The starting design was a 65-residue minibinder that laid two helices against its target, the addiction module toxin RelE from Eubacteriales. Every structure and every effect on binding described here was predicted by computer, not measured.

The target sequence: MVDGGQSGGSRPICRRLSQASFRIYRGKRGDAMMRTIKIYVPPGQPGPLLEFLPTLDEKLRRKLLQQIVRLSQIHLCDLKEPHFKHFVLEKYNQLYELREKNKVLARIIFTIRDGDIILLAPFIKRQPRDTMKALEQSLKMLADIRDAPEFAVNMKWEEYL

The starting binder: QNSSSQSAQELRNMIAFIRAMIRYLERELKKSGSGDDSKEIRALLAHARARLPEAERELRRRQQQ

Backbone model:
Amino acid sequence: MVDGGQSGGSRPICRRLSQASFRIYRGKRGDAMMRTIKIYVPPGQPGPLLEFLPTLDEKLRRKLLQQIVRLSQIHLCDLKEPHFKHFVLEKYNQLYELREKNKVLARIIFTIRDGDIILLAPFIKRQPRDTMKALEQSLKMLADIRDAPEFAVNMKWEEYL
Amino acid sequence: QNSSSQSAQELRNMIAFIRAMIRYLERELKKSGSGDDSKEIRALLAHARARLPEAERELRRRQQQ
């Protein structure tokens, strides 16, 4: 049982005033007010997300894009079912899954680094092995980004008109 | 100088991202009309609109140092 009453009401006031600037621009214990969305784009290619989104029907694409906007604004403690999953197995515990559906189940694996969201492998889930394939693809994308950070590119919303 | 320049550039990138998000959400709102989708879009739009001036003020503060 957490006892937040040691100093009671004075702690929330001090913490909020001192951390207001961090809430705008940095993910800190999940208190980010807005996070930039980046996508994986290797050189010379449009990248998996830009290739994936046009393959969806319009309704599902719009729902997925709106969920990505919500993801940029959400507190980390609200990253939970039904629209989000955090993978708990040690190998994948840096990864999350964004979920939407309309006749088919659309998924996007993502991670959070330095307050930024990085969208990785998108996929349609038909079988459990599709998720495992996407997780492994996403680890490879993260390795690419570790070696070449420019592969994590700011999402340009105008391209999803 | 580099670290100061990088921080301001990160804020400029965030501001551009928020502005682009606002334009996108405004377009989506026109498509949705007054349905349940428009309620959610309006909430996302209000949040982004509130965050923009905060980021702009912080950028100005850093540029005056």

On the binder's first helix, F17, A20, M21 and Y24 gathered around target W157, while M14 lay along the target loop from M34 to T36. On the second helix, L44 rested against target V69 and R70. Salt bridges joined binder E28 to target R62, and binder E40 to target R70. This design was the first parent sequence, meaning the best so far, on which each round's mutations were made and against which they were judged.

Round 1 introduced A20I and M21F, and computed binding went down sharply. Both larger side chains stayed against target W157, with I20 also reaching target E158 and F21 reaching target L161. Binder L44, however, lost target V69. Extra bulk in the middle of the interface may have disturbed the packing beside it.

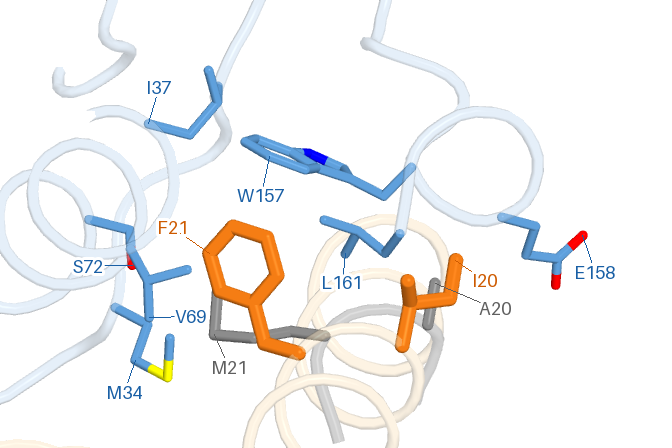
M21F and A20I near target M34, V69 and W157, with old side chains gray, new ones orange and target residues blue. These views use one predicted model apiece and draw its polar contacts as dashes; the text goes by what most predictions agree on, which may be fewer bonds.

With E40F and E54Y in round 2, computed binding went down. The phenylalanine spread across target Q66, Q67 and R70 but gave up the salt bridge to R70, while binder position 54 only grazed the target before and after. In this setting, the added packing perhaps did not repay the lost charge pair.

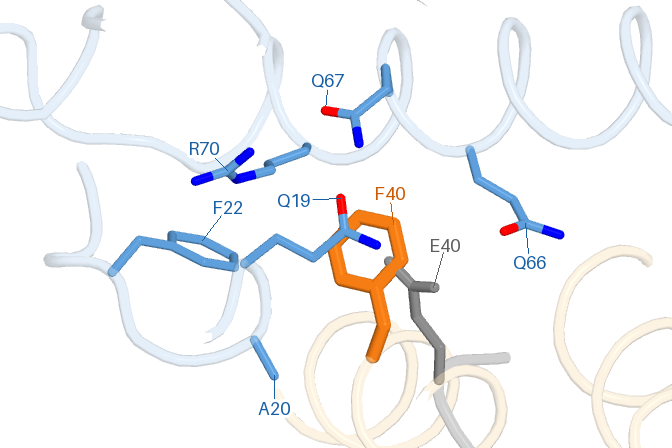
E40F beside target Q66, Q67 and R70.

Round 3 combined M21K, E40W and E54W, and computed binding fell steeply. The binder could no longer be placed reliably. Its M21 had sat among target M34, V69 and W157, and burying a charge in such nonpolar surroundings is costly, so lysine was a likely contributor, though the tryptophans could also have mattered.

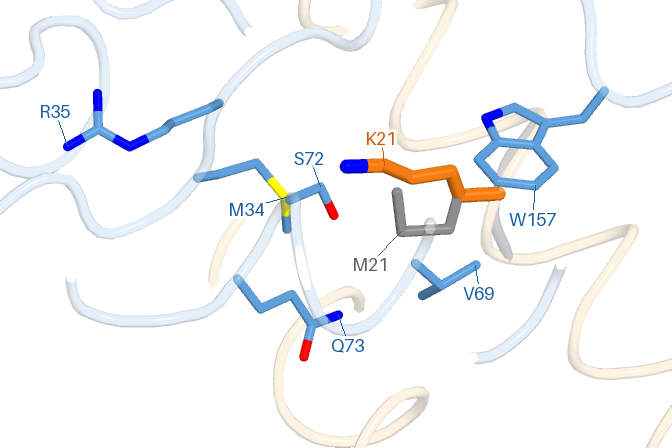
M21K, laid onto the parent's pose, among target M34, V69 and W157.

In round 4, M14H and R51L sent computed binding down. Histidine replaced methionine's packing with hydrogen bonds to target T36 and the backbone of target M34. Leucine covered target A32, M33 and M34, where arginine had rested on M34 alone. These reasonable-looking contacts did not explain the decline.

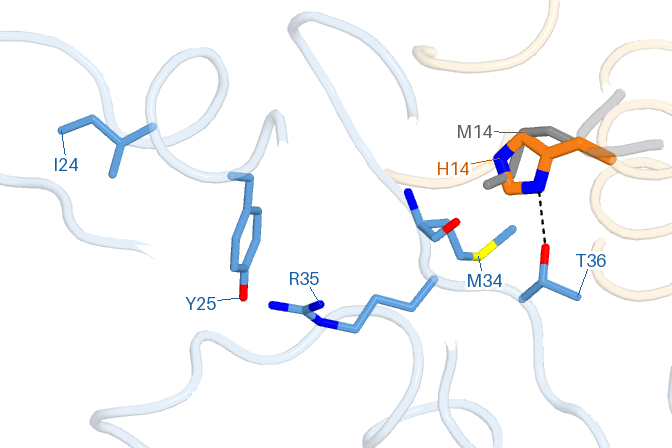
M14H beside target M34, R35 and T36.

Round 5 brought R27S, E28K, E40D and E54D, and computed binding went far down. No dependable pose emerged. In the parent sequence, R27 had hydrogen-bonded to the backbone of target L161, and E28 and E40 had paired with target arginines. Shorter side chains may have fallen out of reach, and K28 would have faced target R62 with a like charge.

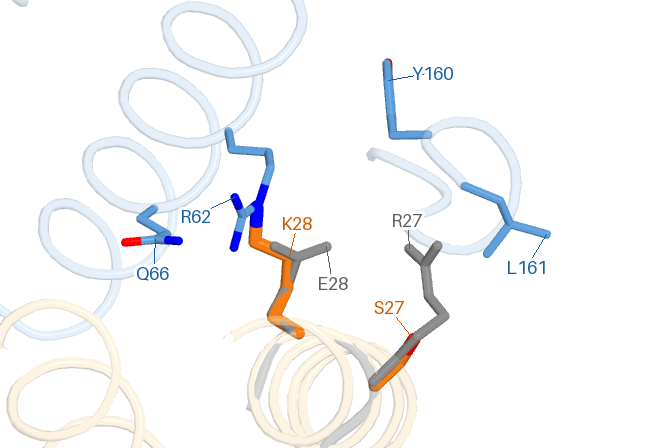
E28K and R27S, laid onto the parent's pose, with target R62, Q66, Y160 and L161.

Y24L, R27M, E28K and R51K followed in round 6, where computed binding dropped heavily. Again the binder's placement was uncertain. The repeated charge reversal opposite target R62 was one suspect, and another was removal of the binder's Y24 ring from target L65, V69 and W157.

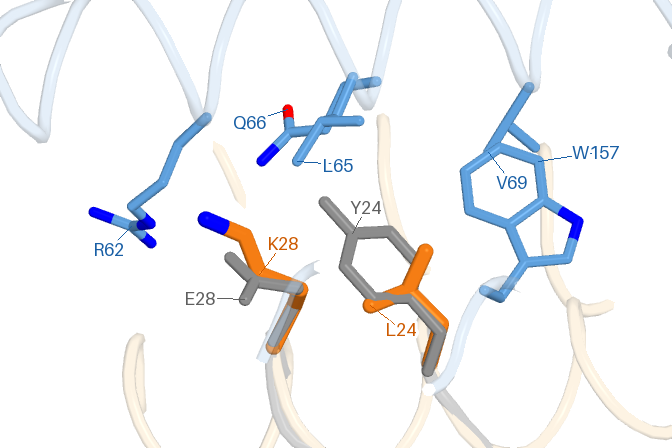
Y24L and E28K, laid onto the parent's pose, with target R62, L65, V69 and W157.

Round 7 paired M14H with H47G, and computed binding went up. H14 hydrogen-bonded to the target loop as in round 4, and now also packed against target M34. Glycine removed the bond from binder H47 to the backbone of target M33. The binder shifted, and its D37 gained a salt bridge to target R62 and a hydrogen bond to target Q66. Since M14H had not helped alongside R51L, trimming position 47 may have let the helices settle differently. Both mutations entered the parent sequence.

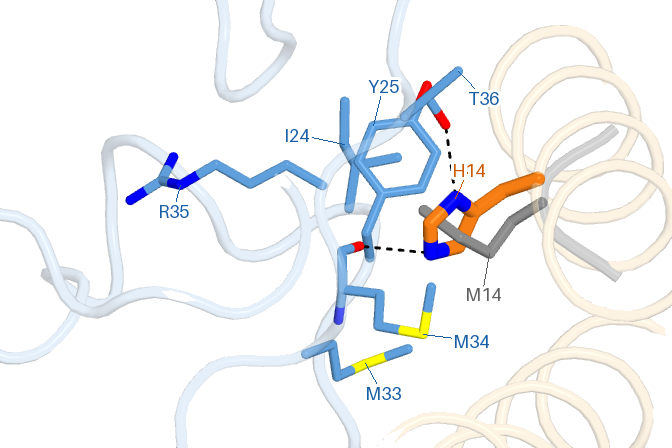
M14H with target M33, M34, R35 and T36.

After N13T and D37T in round 8, computed binding went down. Binder position 13 merely brushed target N154 either way. T37, being uncharged, could not keep the salt bridge to target R62 and lost the bond to Q66 too, making it the likelier cause.

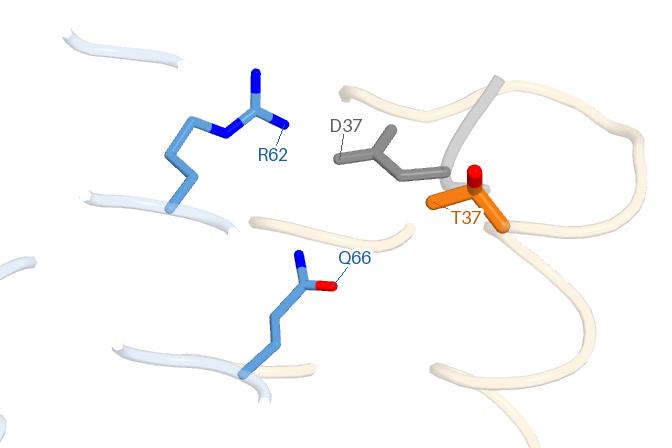
D37T opposite target R62 and Q66.

Round 9 tried S32D and A48V, which lowered computed binding. Where serine had hardly reached target R62, aspartate formed a salt bridge. Valine kept alanine's contact with target M34 and added a hydrogen bond from its backbone to target Q73. Nothing in these gains accounted for the result.

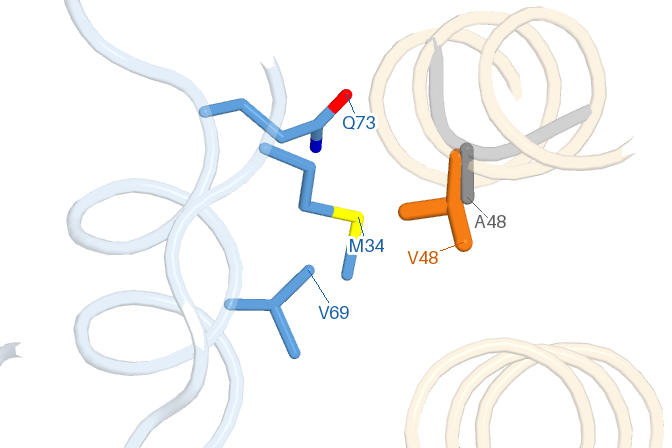
A48V near target M34, V69 and Q73.

E10F, F17Y and R23V, in round 10, left computed binding about level. Tyrosine preserved the ring's packing on target T36, I37 and W157, adding hydrogen bonds to W157 and the I37 backbone. Binder positions 10 and 23 had little or no contact. The new bonds may only have repaid the cost of taking a hydroxyl out of water, and the parent sequence stayed as it was.

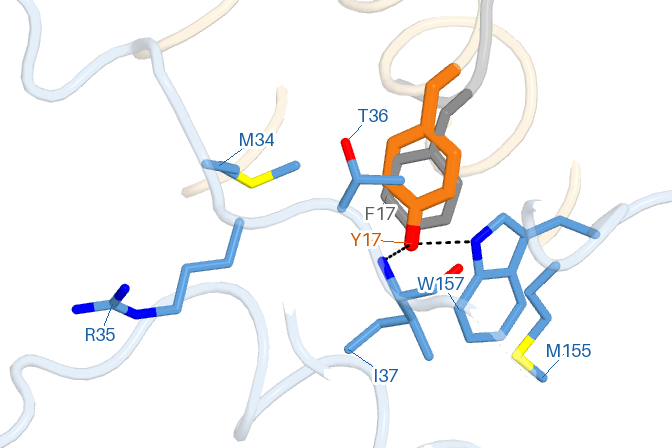
F17Y among target T36, I37 and W157.

Round 11 made H14N and E58F, and computed binding declined. Asparagine retained histidine's hydrogen bonds but leaned on target M33 instead of M34, while binder position 58 went from no stable contact to skimming M33. Hydrogen bonding alone was perhaps not all that the histidine ring had offered.

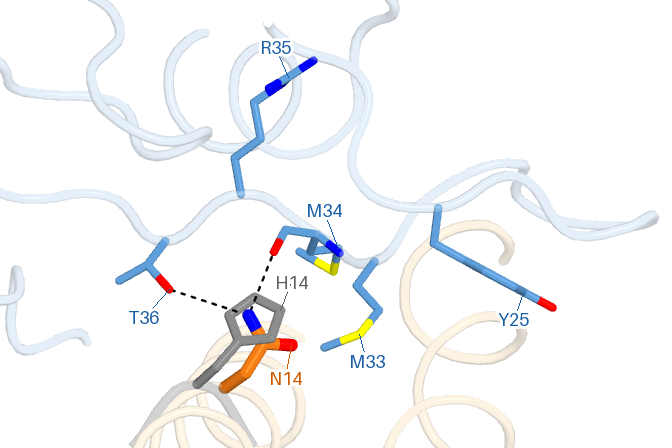
H14N alongside target M33, M34 and T36.

In round 12, Y24F, D37E and R51Y raised computed binding. Without the hydroxyl, F24 added target V69 to its hydrophobic neighbors L65, W157, Y160 and L161. E37 kept aspartate's bonds to target R62 and Q66 and also packed against Q66. Y51 traded arginine's hydrogen bond to the target A32 backbone for broader packing across target I24, A32, M33 and M34. A closer nonpolar fit plausibly helped, though no single mutation could be credited. All three were carried forward.

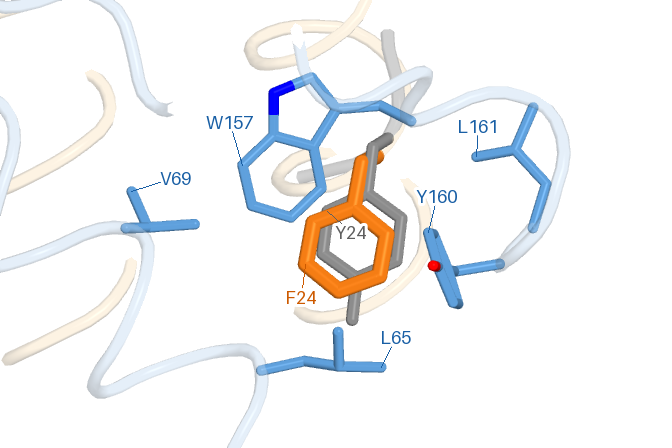
Y24F among target L65, V69, W157, Y160 and L161.

Round 13 tested H14Q and A43D, and computed binding plunged. Glutamine lost histidine's hydrogen bond to target T36 and its packing on target F22 and M34, and binder F17 also came away from T36. D43 found no lasting partner where alanine had grazed target Q73. A loosened hold on the target loop seemed the simplest explanation.

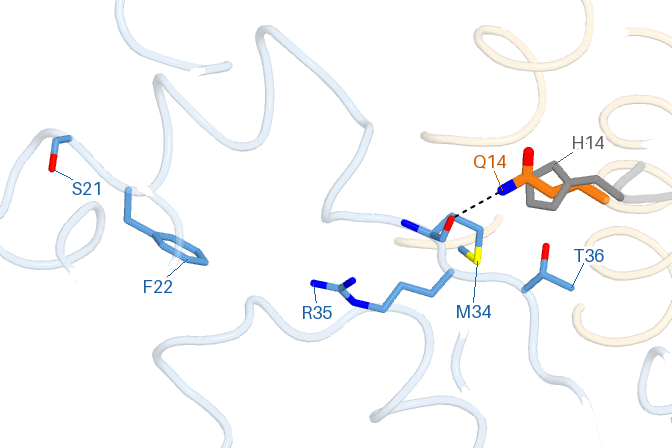
H14Q near target F22, M34 and T36.

With A20V and A48Y in round 14, computed binding went down a long way. Valine added target E158 to alanine's contact with W157. Tyrosine reached target M34, V69, S72 and Q73 from a position that had scarcely touched anything. Meanwhile binder H14 lost its bond to target T36, suggesting that the larger residues made their contacts at the expense of existing ones.

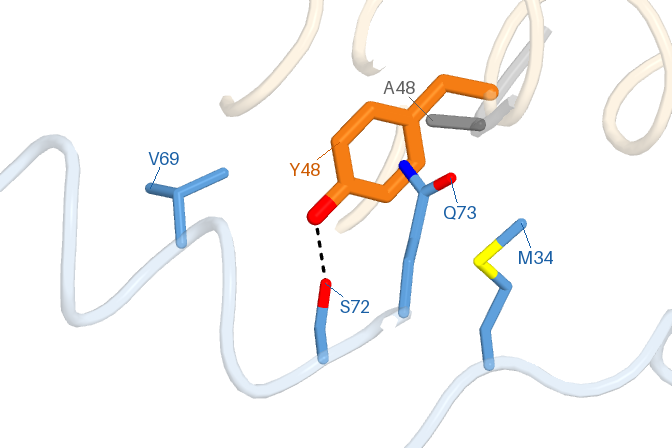
A48Y with target M34, V69, S72 and Q73.

Round 15 put in A20L and S32Y, and computed binding sank markedly. Leucine, like alanine, lay against target W157, while tyrosine packed on and hydrogen-bonded to target R62, which serine had only brushed. Binder L11 and H14 lost target F22, and binder M21 lost target S72. Once more a larger residue at position 20 accompanied a large loss, hinting at limited room.

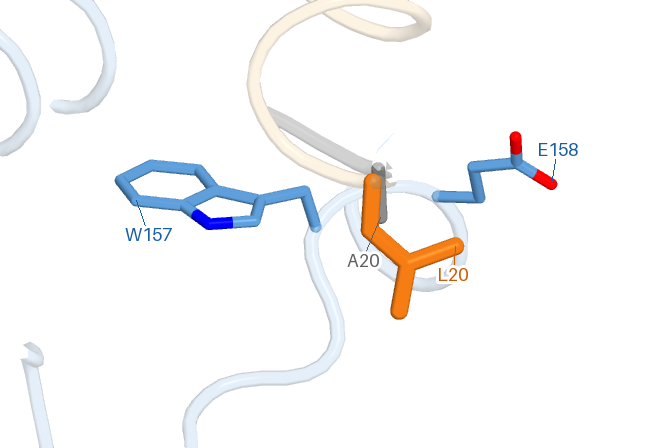
A20L beside target W157 and E158.

F17Q, A20G, K30E and E40F came together in round 16, and computed binding went up. Glutamine stayed against target I37 and W157, as phenylalanine had, while its amide hydrogen-bonded to the backbones of target I37 and M155. Glycine left only a light touch on W157, possibly easing the fit, and binder position 30 remained out of contact.

F40 settled on target Q66 and R70. In round 2 that mutation had cost a salt bridge, but by now binder E40 had no stable contact to lose, which may explain the different result. All four mutations joined the parent sequence, their separate contributions unresolved.

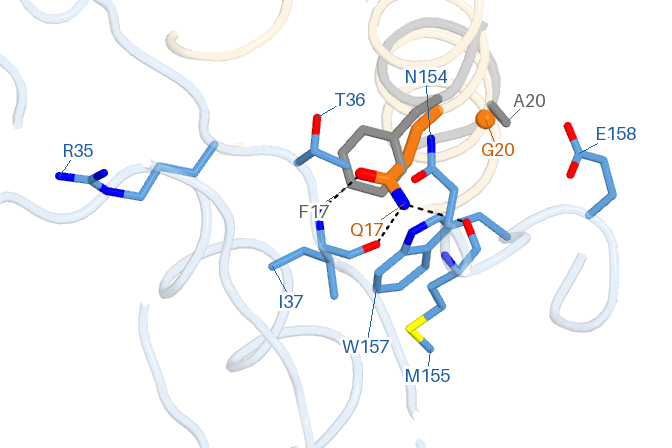
F17Q and A20G with target I37, M155, W157 and E158.

Round 17 applied Q17M, G20K and A48Y, and computed binding went down steeply. The binder adopted a different pose, with M17 on target P54 and T55, Y48 moved from target M34 to L50 and P54, and K20 without a regular partner. Losing glutamine's hydrogen bonds while enlarging two small residues probably made the earlier pose unfavorable.

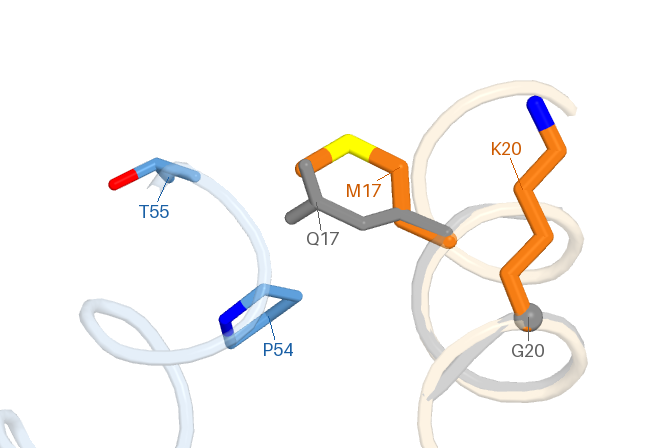
Q17M and G20K, with the old binder laid onto the new pose, near target P54 and T55.

In round 18, L11E, F24H, G47A and Y51E drove computed binding far down. The prediction gave no trustworthy placement. Binder L11 and G47 had made little or no contact, but F24 had filled the patch around target L65, V69 and W157, and Y51 had covered target Y25 and A32 through M34. More polar replacements likely suited those surfaces poorly.

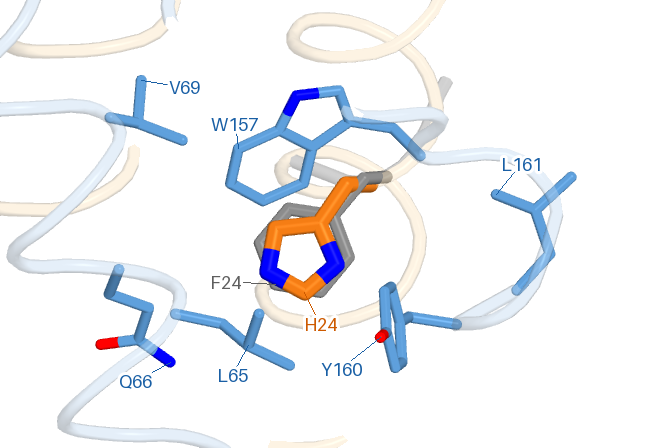
F24H, laid onto the parent's pose, among target L65, V69, W157 and Y160.

The best design overall came from round 16, with computed binding far above that of the start and a confidently predicted interface. It carried M14H, F17Q, A20G, Y24F, K30E, D37E, E40F, H47G and R51Y.

Its sequence: QNSSSQSAQELRNHIAQIRGMIRFLERELEKSGSGDESKFIRALLAGARAYLPEAERELRRRQQQ

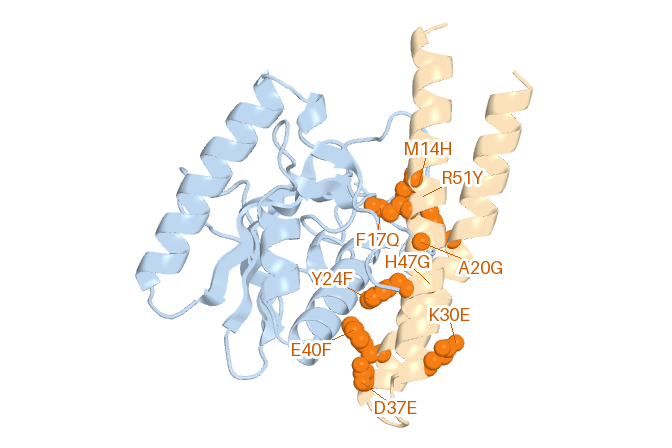
The whole final complex, with the target pale blue, the binder pale orange and side chains that differ from the start as orange spheres.

So what did this target want from a binder? Mutations always came in groups, so the lessons for single positions remained inferences. The predictions favored a hydrophobic center, with binder M21, F24, L25 and L44 around target V69, and M21 and F24 also against target W157. Beside it they favored hydrogen bonding combined with packing, from binder H14 to target T36 and from binder Q17 to the target backbone at I37 and M155. They also favored acidic residues at binder positions 28 and 37 facing target R62, a tyrosine at 51 over the target's M34 loop, and, once its salt bridge was gone, a phenylalanine at 40 against target Q66 and R70.

Elsewhere the predictions favored keeping things small, with glycine or alanine at binder position 20, glycine at 47 and alanine at 48. The changes to avoid were added bulk at 20 or 48, a positive charge at 28, and charged or strongly polar residues at 21 and 24. Extra contacts alone were a poor guide, since computed binding often went down when they displaced contacts the binder already had.